# A nanobody against the exposed strands of CheW

The site on CheW, a chemotaxis coupling protein, here from Spirochaetota, posed a problem of mixed chemistry. Valines, isoleucines and a methionine lay among charged side chains on a surface made mostly of strands, with a little helix and loop. A binder had to cover the nonpolar groups while accommodating the charges and backbone polar atoms beside them. All structures and outcomes here are model predictions, and experiments might show different effects on binding.

The target sequence was: MAEDSQFQLVTFRLGEELYGVNIMDVKEIVKLQTIRAIPNAPYYMVGILNLRSEIIPIIDLHRRFHIGTENGDVELDELESGFIILNIQGTKIGIIIDKVSRVVTVNQSDVQEPPQMMGGIGSEYISGVVREEDSYLIILNTQKLFESKELQKIIEIQ

The starting nanobody was: QVQLVESGGGLVQAGGTLKLSCAASGSIADAKGLAWYRQAPGKQRELVASIIGESFELYADSVKGRFTISKDNAENTLYLRMNSLKPEDTAVYYCKAMIARGGKLYEYWGQGTQVTVSS

The predicted pose of the binder on its target:
Amino acid sequence: MAEDSQFQLVTFRLGEELYGVNIMDVKEIVKLQTIRAIPNAPYYMVGILNLRSEIIPIIDLHRRFHIGTENGDVELDELESGFIILNIQGTKIGIIIDKVSRVVTVNQSDVQEPPQMMGGIGSEYISGVVREEDSYLIILNTQKLFESKELQKIIEIQ
Amino acid sequence: QVQLVESGGGLVQAGGTLKLSCAASGSIADAKGLAWYRQAPGKQRELVASIIGESFELYADSVKGRFTISKDNAENTLYLRMNSLKPEDTAVYYCKAMIARGGKLYEYWGQGTQVTVSS
């Protein structure tokens, strides 16, 4: 009962909102570094990262979900920003994050269903929310962030 | 099952240095997270420093610049080097490991080691 009722999230900022992904889906977190742009990539794909001889597509969720949209890209901080490398349906995908916060343990009973829209993100990309003091921790549905066709397109560009 | 044993605590003067070790009975190379926590008398246990995944380090604001977390995968040991120690660093320090096995995440805690910083 207890182990089925708890899970752990790596939490981070995208804009002013706090997000989390299941730590079981995280392969690695790396500091912000130069990535290579790829011609004709989807608009939310900023390029590729070569990490220890592995080519990893890097995705900007601000673009994908239109977070902080009015004046272009969100400003990144070399000391606090980075890439979280996720395993999504067997594929390694890196996401840009504004600031990694911490790992938290969440009780499943504290998880609430998201409203239809949260932070501009449709509910199909959110597996739940948890109340945090005066805000929410938005739990992303890592395995549904991209549909299989999107993943295939991202893989083929490489 | 993994057992964690902390060592290296003790009494030290303010401004001093200590190095804590946490020996694991099994591999920590593939741990999802490794961390040091501390608990002062009458307070809740708080995160001091962590390594997420292979190498990503996070520190509590109160220890940034003074403490350094590190690990040795070959020796299955997690370390915390504490410089410029202050009386408010006095606490029992605990080692934590989060290890994925068989699709489940398991948390392991050590028994703690006392650090006392005198003025």

Residues are numbered sequentially along each chain, without an antibody numbering scheme. In the starting model, the binder's CDR2 met target E28, I29, V100 and V103, while CDR3 met Q8, M24 and V103. From CDR1, K32 lay against target I23 and M24 and hydrogen-bonded to the backbone of V26. Each design was made from the current lead and compared with it.

## Contacts with target V100 and M24

The first design changed L to R at position 58 in CDR2, and the calculation disfavored it. The leucine had rested against target V100. The arginine formed a salt bridge with target E80 and hydrogen bonds to the backbone of V100 and S101, while binder F56 picked up target K31. However, the new positive charge also sat near target K99. That repulsion, along with the cost of stripping water from a charged group, may have outweighed the gains. The starting design remained the current lead.

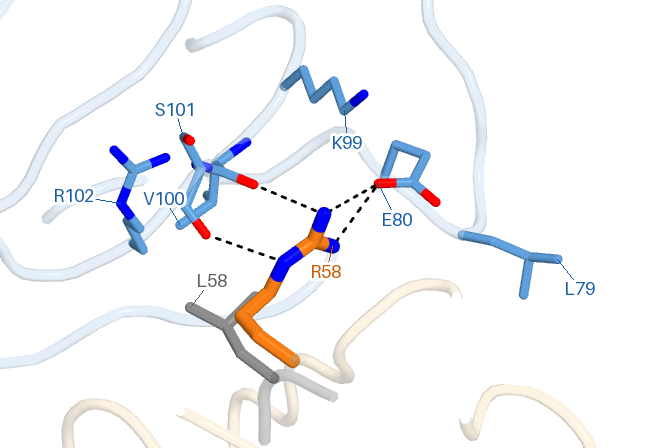
L to R at position 58 near target E80, K99, V100 and S101, with the old side chain gray, the new one orange and target residues blue. Only one of the repeated predictions is pictured each time, with dashes for its possible hydrogen bonds; some don't hold up in repeat predictions, and the text doesn't count them.

Substituting F to Y at position 56, also in CDR2, made no appreciable difference. The tyrosine covered target I29 and V100 as the phenylalanine had, and binder L58 added contacts with target S101 and R102. The hydroxyl seemed tolerated but of little use, and F56 stayed.

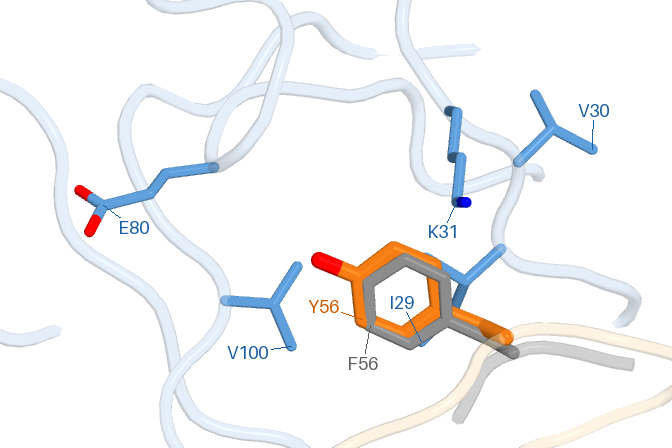
F to Y at position 56, with target I29, V30, K31, E80 and V100.

In CDR3, A to I at position 100 was neither favored nor disfavored. Both side chains touched target M24, and binder M98 gained a contact with target Q8. The larger residue found no new partner of its own, which may explain why it earned nothing. It was not kept.

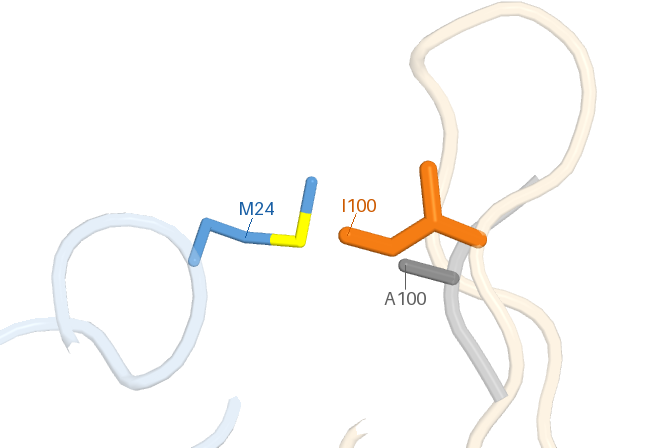
A to I at position 100, beside target M24.

## The CDR2 side of the interface

A design combining F to N at position 56 with L to V at position 58 was strongly disfavored by the calculation. The original pair had covered target I29 and V100, and the variant could not be placed reliably on the target. A small polar amide and a shorter aliphatic group would offer that patch much less nonpolar surface, although this design could not apportion the loss between them.

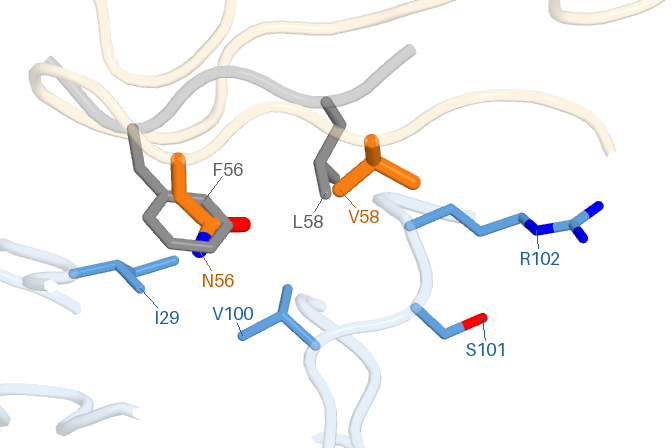
F to N at position 56 and L to V at position 58, with target I29, V100, S101 and R102.

With L to Q at position 58, the prediction was essentially unchanged. The glutamine traded leucine's contact with target V100 for a hydrogen bond to the backbone of S101. A neutral polar group was therefore acceptable here, suggesting that arginine's trouble had been its charge or length more than the loss of leucine. The current lead kept L58.

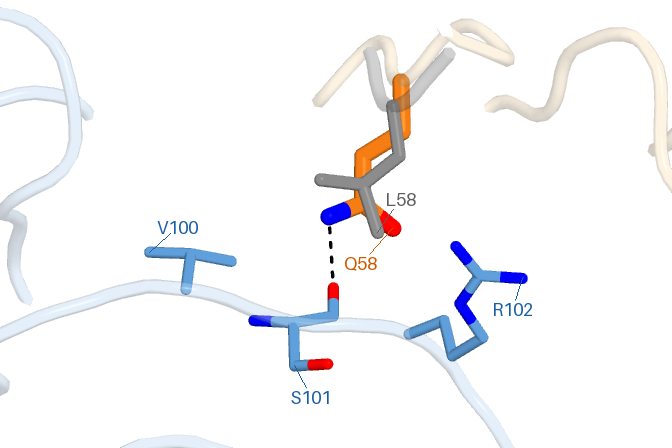
L to Q at position 58, with target V100, S101 and R102.

The calculation was indifferent to S to T at position 55. The serine had only grazed target E28, and the threonine only grazed I29. With so little contact, an extra methyl group probably had nothing much to gain, and the serine was retained.

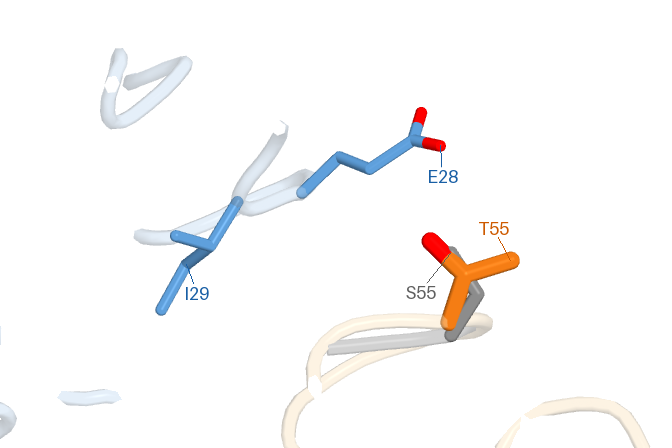
S to T at position 55, near target E28 and I29.

Changing F to I at position 56 was heavily disfavored. Where phenylalanine had lain across target I29 and V100, isoleucine left the model without a dependable binding arrangement. Isoleucine is thoroughly hydrophobic, so nonpolar character alone was insufficient. Taken with the tolerated tyrosine, this pointed to a need for the reach and flat face of an aromatic ring. F56 stayed.

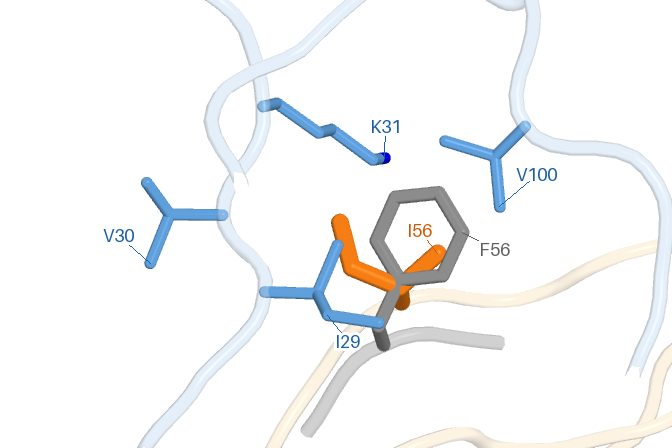
F to I at position 56, with target I29, V30, K31 and V100.

## Around target Q8 and M24

K to I at position 32 in CDR1, together with L to N at position 105 in CDR3, was disfavored by a wide margin. The lysine had contacted target I23, M24 and the V26 backbone, and the leucine had covered Q8 and M24. No trustworthy complex emerged for the variant. Isoleucine cannot donate a side-chain hydrogen bond, and asparagine is a poor nonpolar partner for methionine, so either or both could have been responsible. Neither was kept.

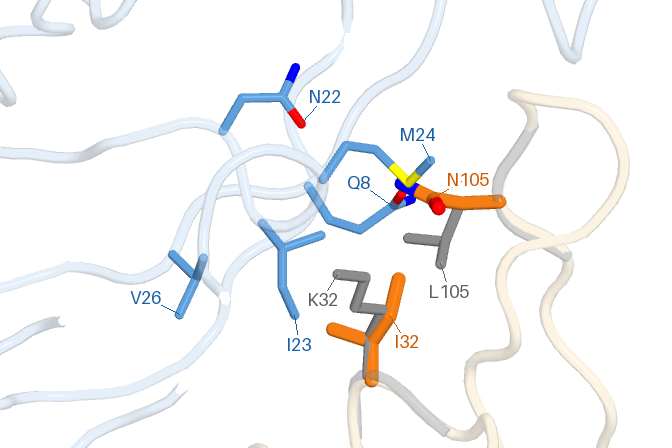
K to I at position 32 and L to N at position 105, laid onto the earlier design's pose near target Q8, I23, M24 and V26.

For M to L at position 98 in CDR3, the calculation showed no clear preference. The methionine had touched target V103, whereas the leucine touched Q8. One modest contact apparently substituted for another, and the starting design was still the current lead.

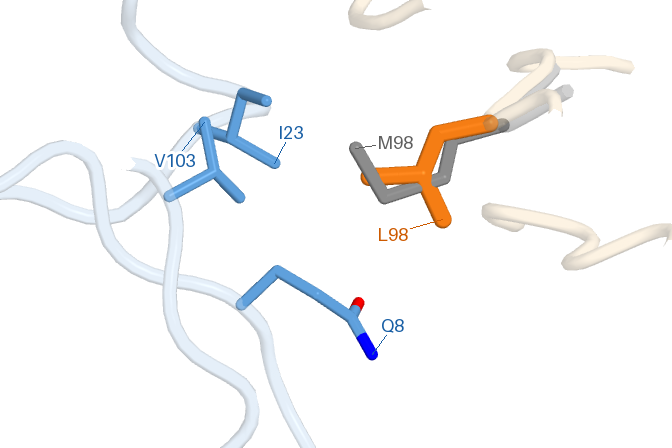
M to L at position 98, with target Q8, I23 and V103.

## The strand carrying target E28 and I29

The next design paired G to A at position 53 in CDR2 with A to P at position 100 in CDR3, and the calculation favored it. The glycine had made no consistent contact, but the alanine reached target E28 and I29. The proline preserved the contact with target M24. Both substitutions restrict the backbone and may have steadied their loops, while the new methyl group added packing. Their contributions could not be separated, and both entered the current lead.

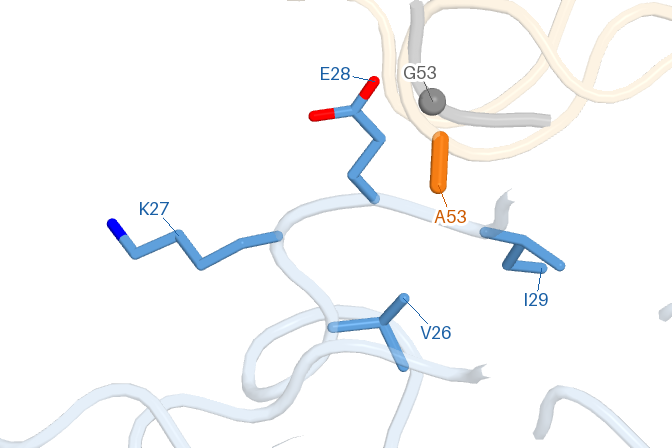
G to A at position 53, with target V26, K27, E28 and I29.

E to I at position 54 was favored by the calculation. The glutamate had touched target E28 in the starting model but had no persistent contact in the current lead. The isoleucine settled against E28. Glutamate has methylene groups that a nonpolar neighbor can cover, and the substitution also removed a negative charge near an acidic residue. Either effect could have helped, and I54 was carried forward.

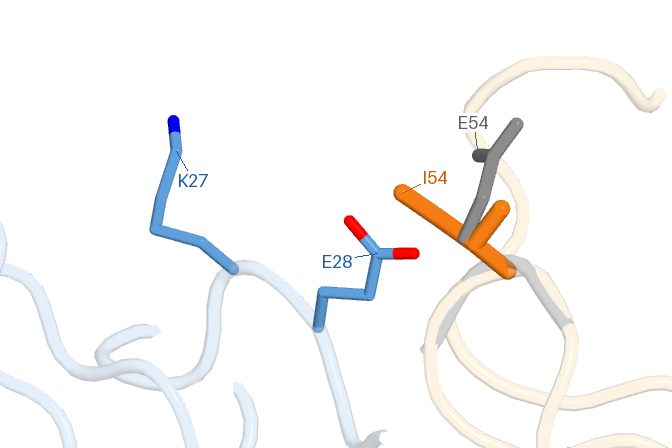
E to I at position 54, beside target K27 and E28.

The calculation strongly disfavored K to E at position 32 combined with F to L at position 56. In the current lead, the lysine held its contacts with target I23, M24 and V26, and the ring covered I29, V30 and V100. The variant's placement was too uncertain to assign contacts. Losing the ring fitted the earlier pattern at position 56, so the role of the charge reversal remained unresolved. Both substitutions were dropped.

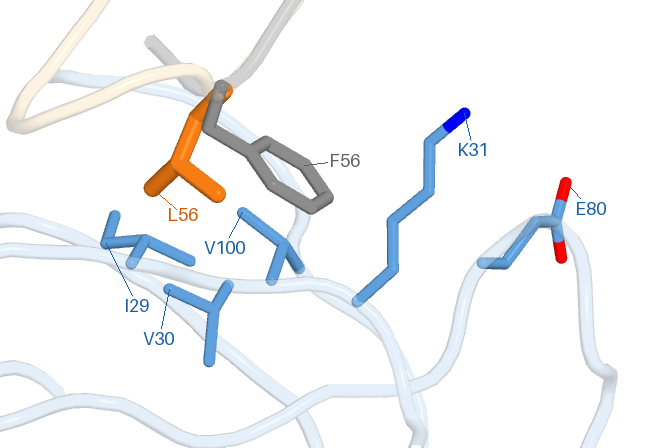
F to L at position 56, laid onto the earlier design's pose with target I29, V30, K31, E80 and V100.

A to L at position 53 with L to G at position 105 came out about level with the current lead. Leucine 53 extended alanine's contacts with target E28 and I29 to include I23 and V26, and binder L47 and I52 reached target R102. Glycine 105 gave up the packing against target Q8 and M24 but made a backbone hydrogen bond to Q8. Meanwhile, binder K32 lost its hydrogen bond to target V26, and binder D61 came near the like-charged target E80. Gains and losses may have canceled, and the current lead was unchanged.

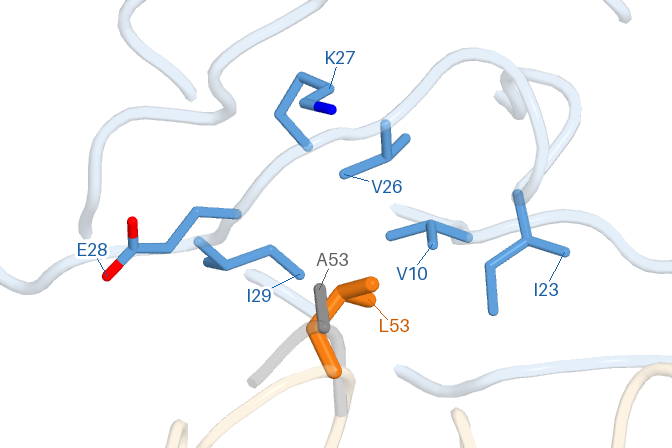
A to L at position 53, with target V10, I23, V26, K27, E28 and I29.

## Beside target V103

I to G at position 52 in CDR2 was sharply disfavored. The isoleucine had spanned target I29 and V103, and without it the model found no convincing way to seat the nanobody. Removing the side chain probably left a gap between those hydrophobic residues, and may also have loosened the loop. I52 was retained.

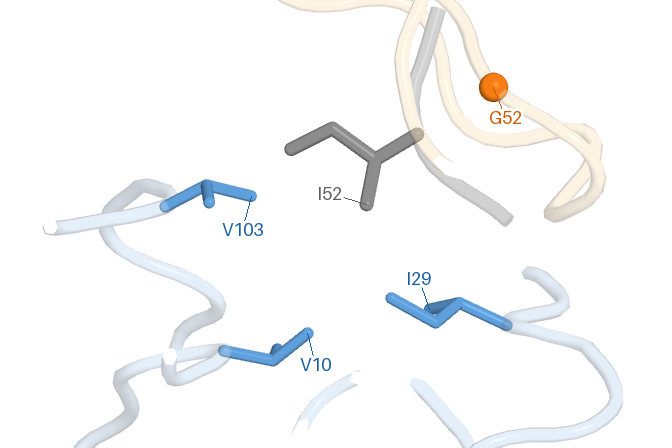
I to G at position 52, laid onto the earlier design's pose with target V10, I29 and V103.

Substituting G to Y at position 33 in CDR1 was favored. The glycine had no lasting contact with the target, whereas the tyrosine lay against target V103. The ring plausibly filled unused space over a nonpolar residue, and this design became the current lead.

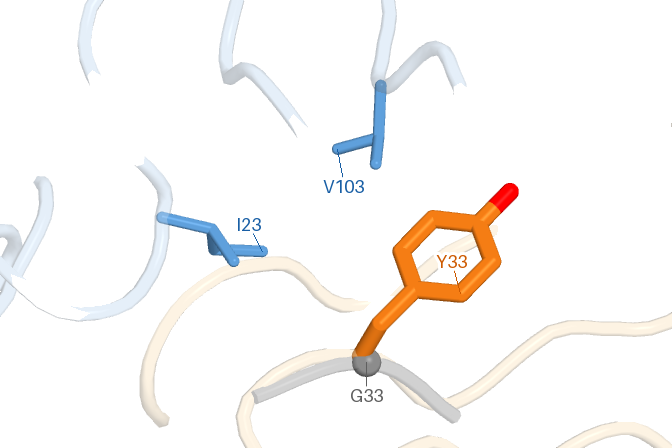
G to Y at position 33, with target I23 and V103.

## The assembled interface

The best design overall carried Y33, A53, I54 and P100. The calculation favored it greatly over the start and modeled its interface with confidence. In that model, binder M98 touched target Q8, F56 and L58 both touched target E80, and framework K64 formed a salt bridge with E80.

Its sequence was: QVQLVESGGGLVQAGGTLKLSCAASGSIADAKYLAWYRQAPGKQRELVASIIAISFELYADSVKGRFTISKDNAENTLYLRMNSLKPEDTAVYYCKAMIPRGGKLYEYWGQGTQVTVSS

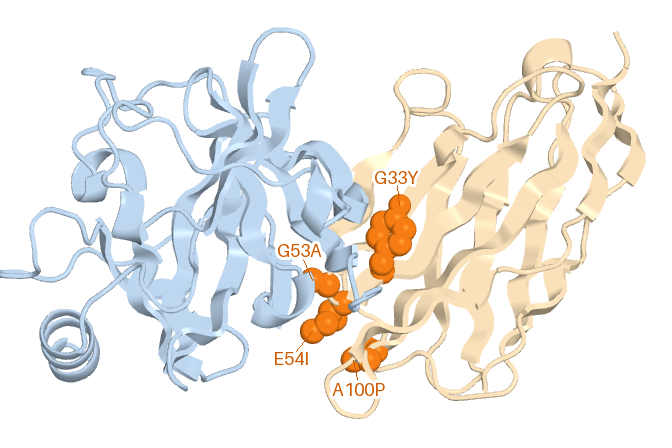
The whole final complex, with the target pale blue, the binder pale orange and the side chains that differ from the start as orange spheres.

## What this target wants

The predictions favored nonpolar coverage of target I29, V100 and V103, carried by an aromatic ring at binder position 56 and isoleucine at 52. They also favored tyrosine at 33 over V103, isoleucine at 54 against E28, and alanine at 53 together with proline at 100. K32 and L105 covered target M24 and were reasonable to keep, although neither was changed alone. Positions 55 and 98 accepted conservative substitutions, and 58 accepted leucine or glutamine.

The changes to avoid, by these predictions, were replacing the ring at 56 with an aliphatic or small polar group, removing the side chain at 52, and placing arginine at 58 near target K99, even with a salt bridge on offer.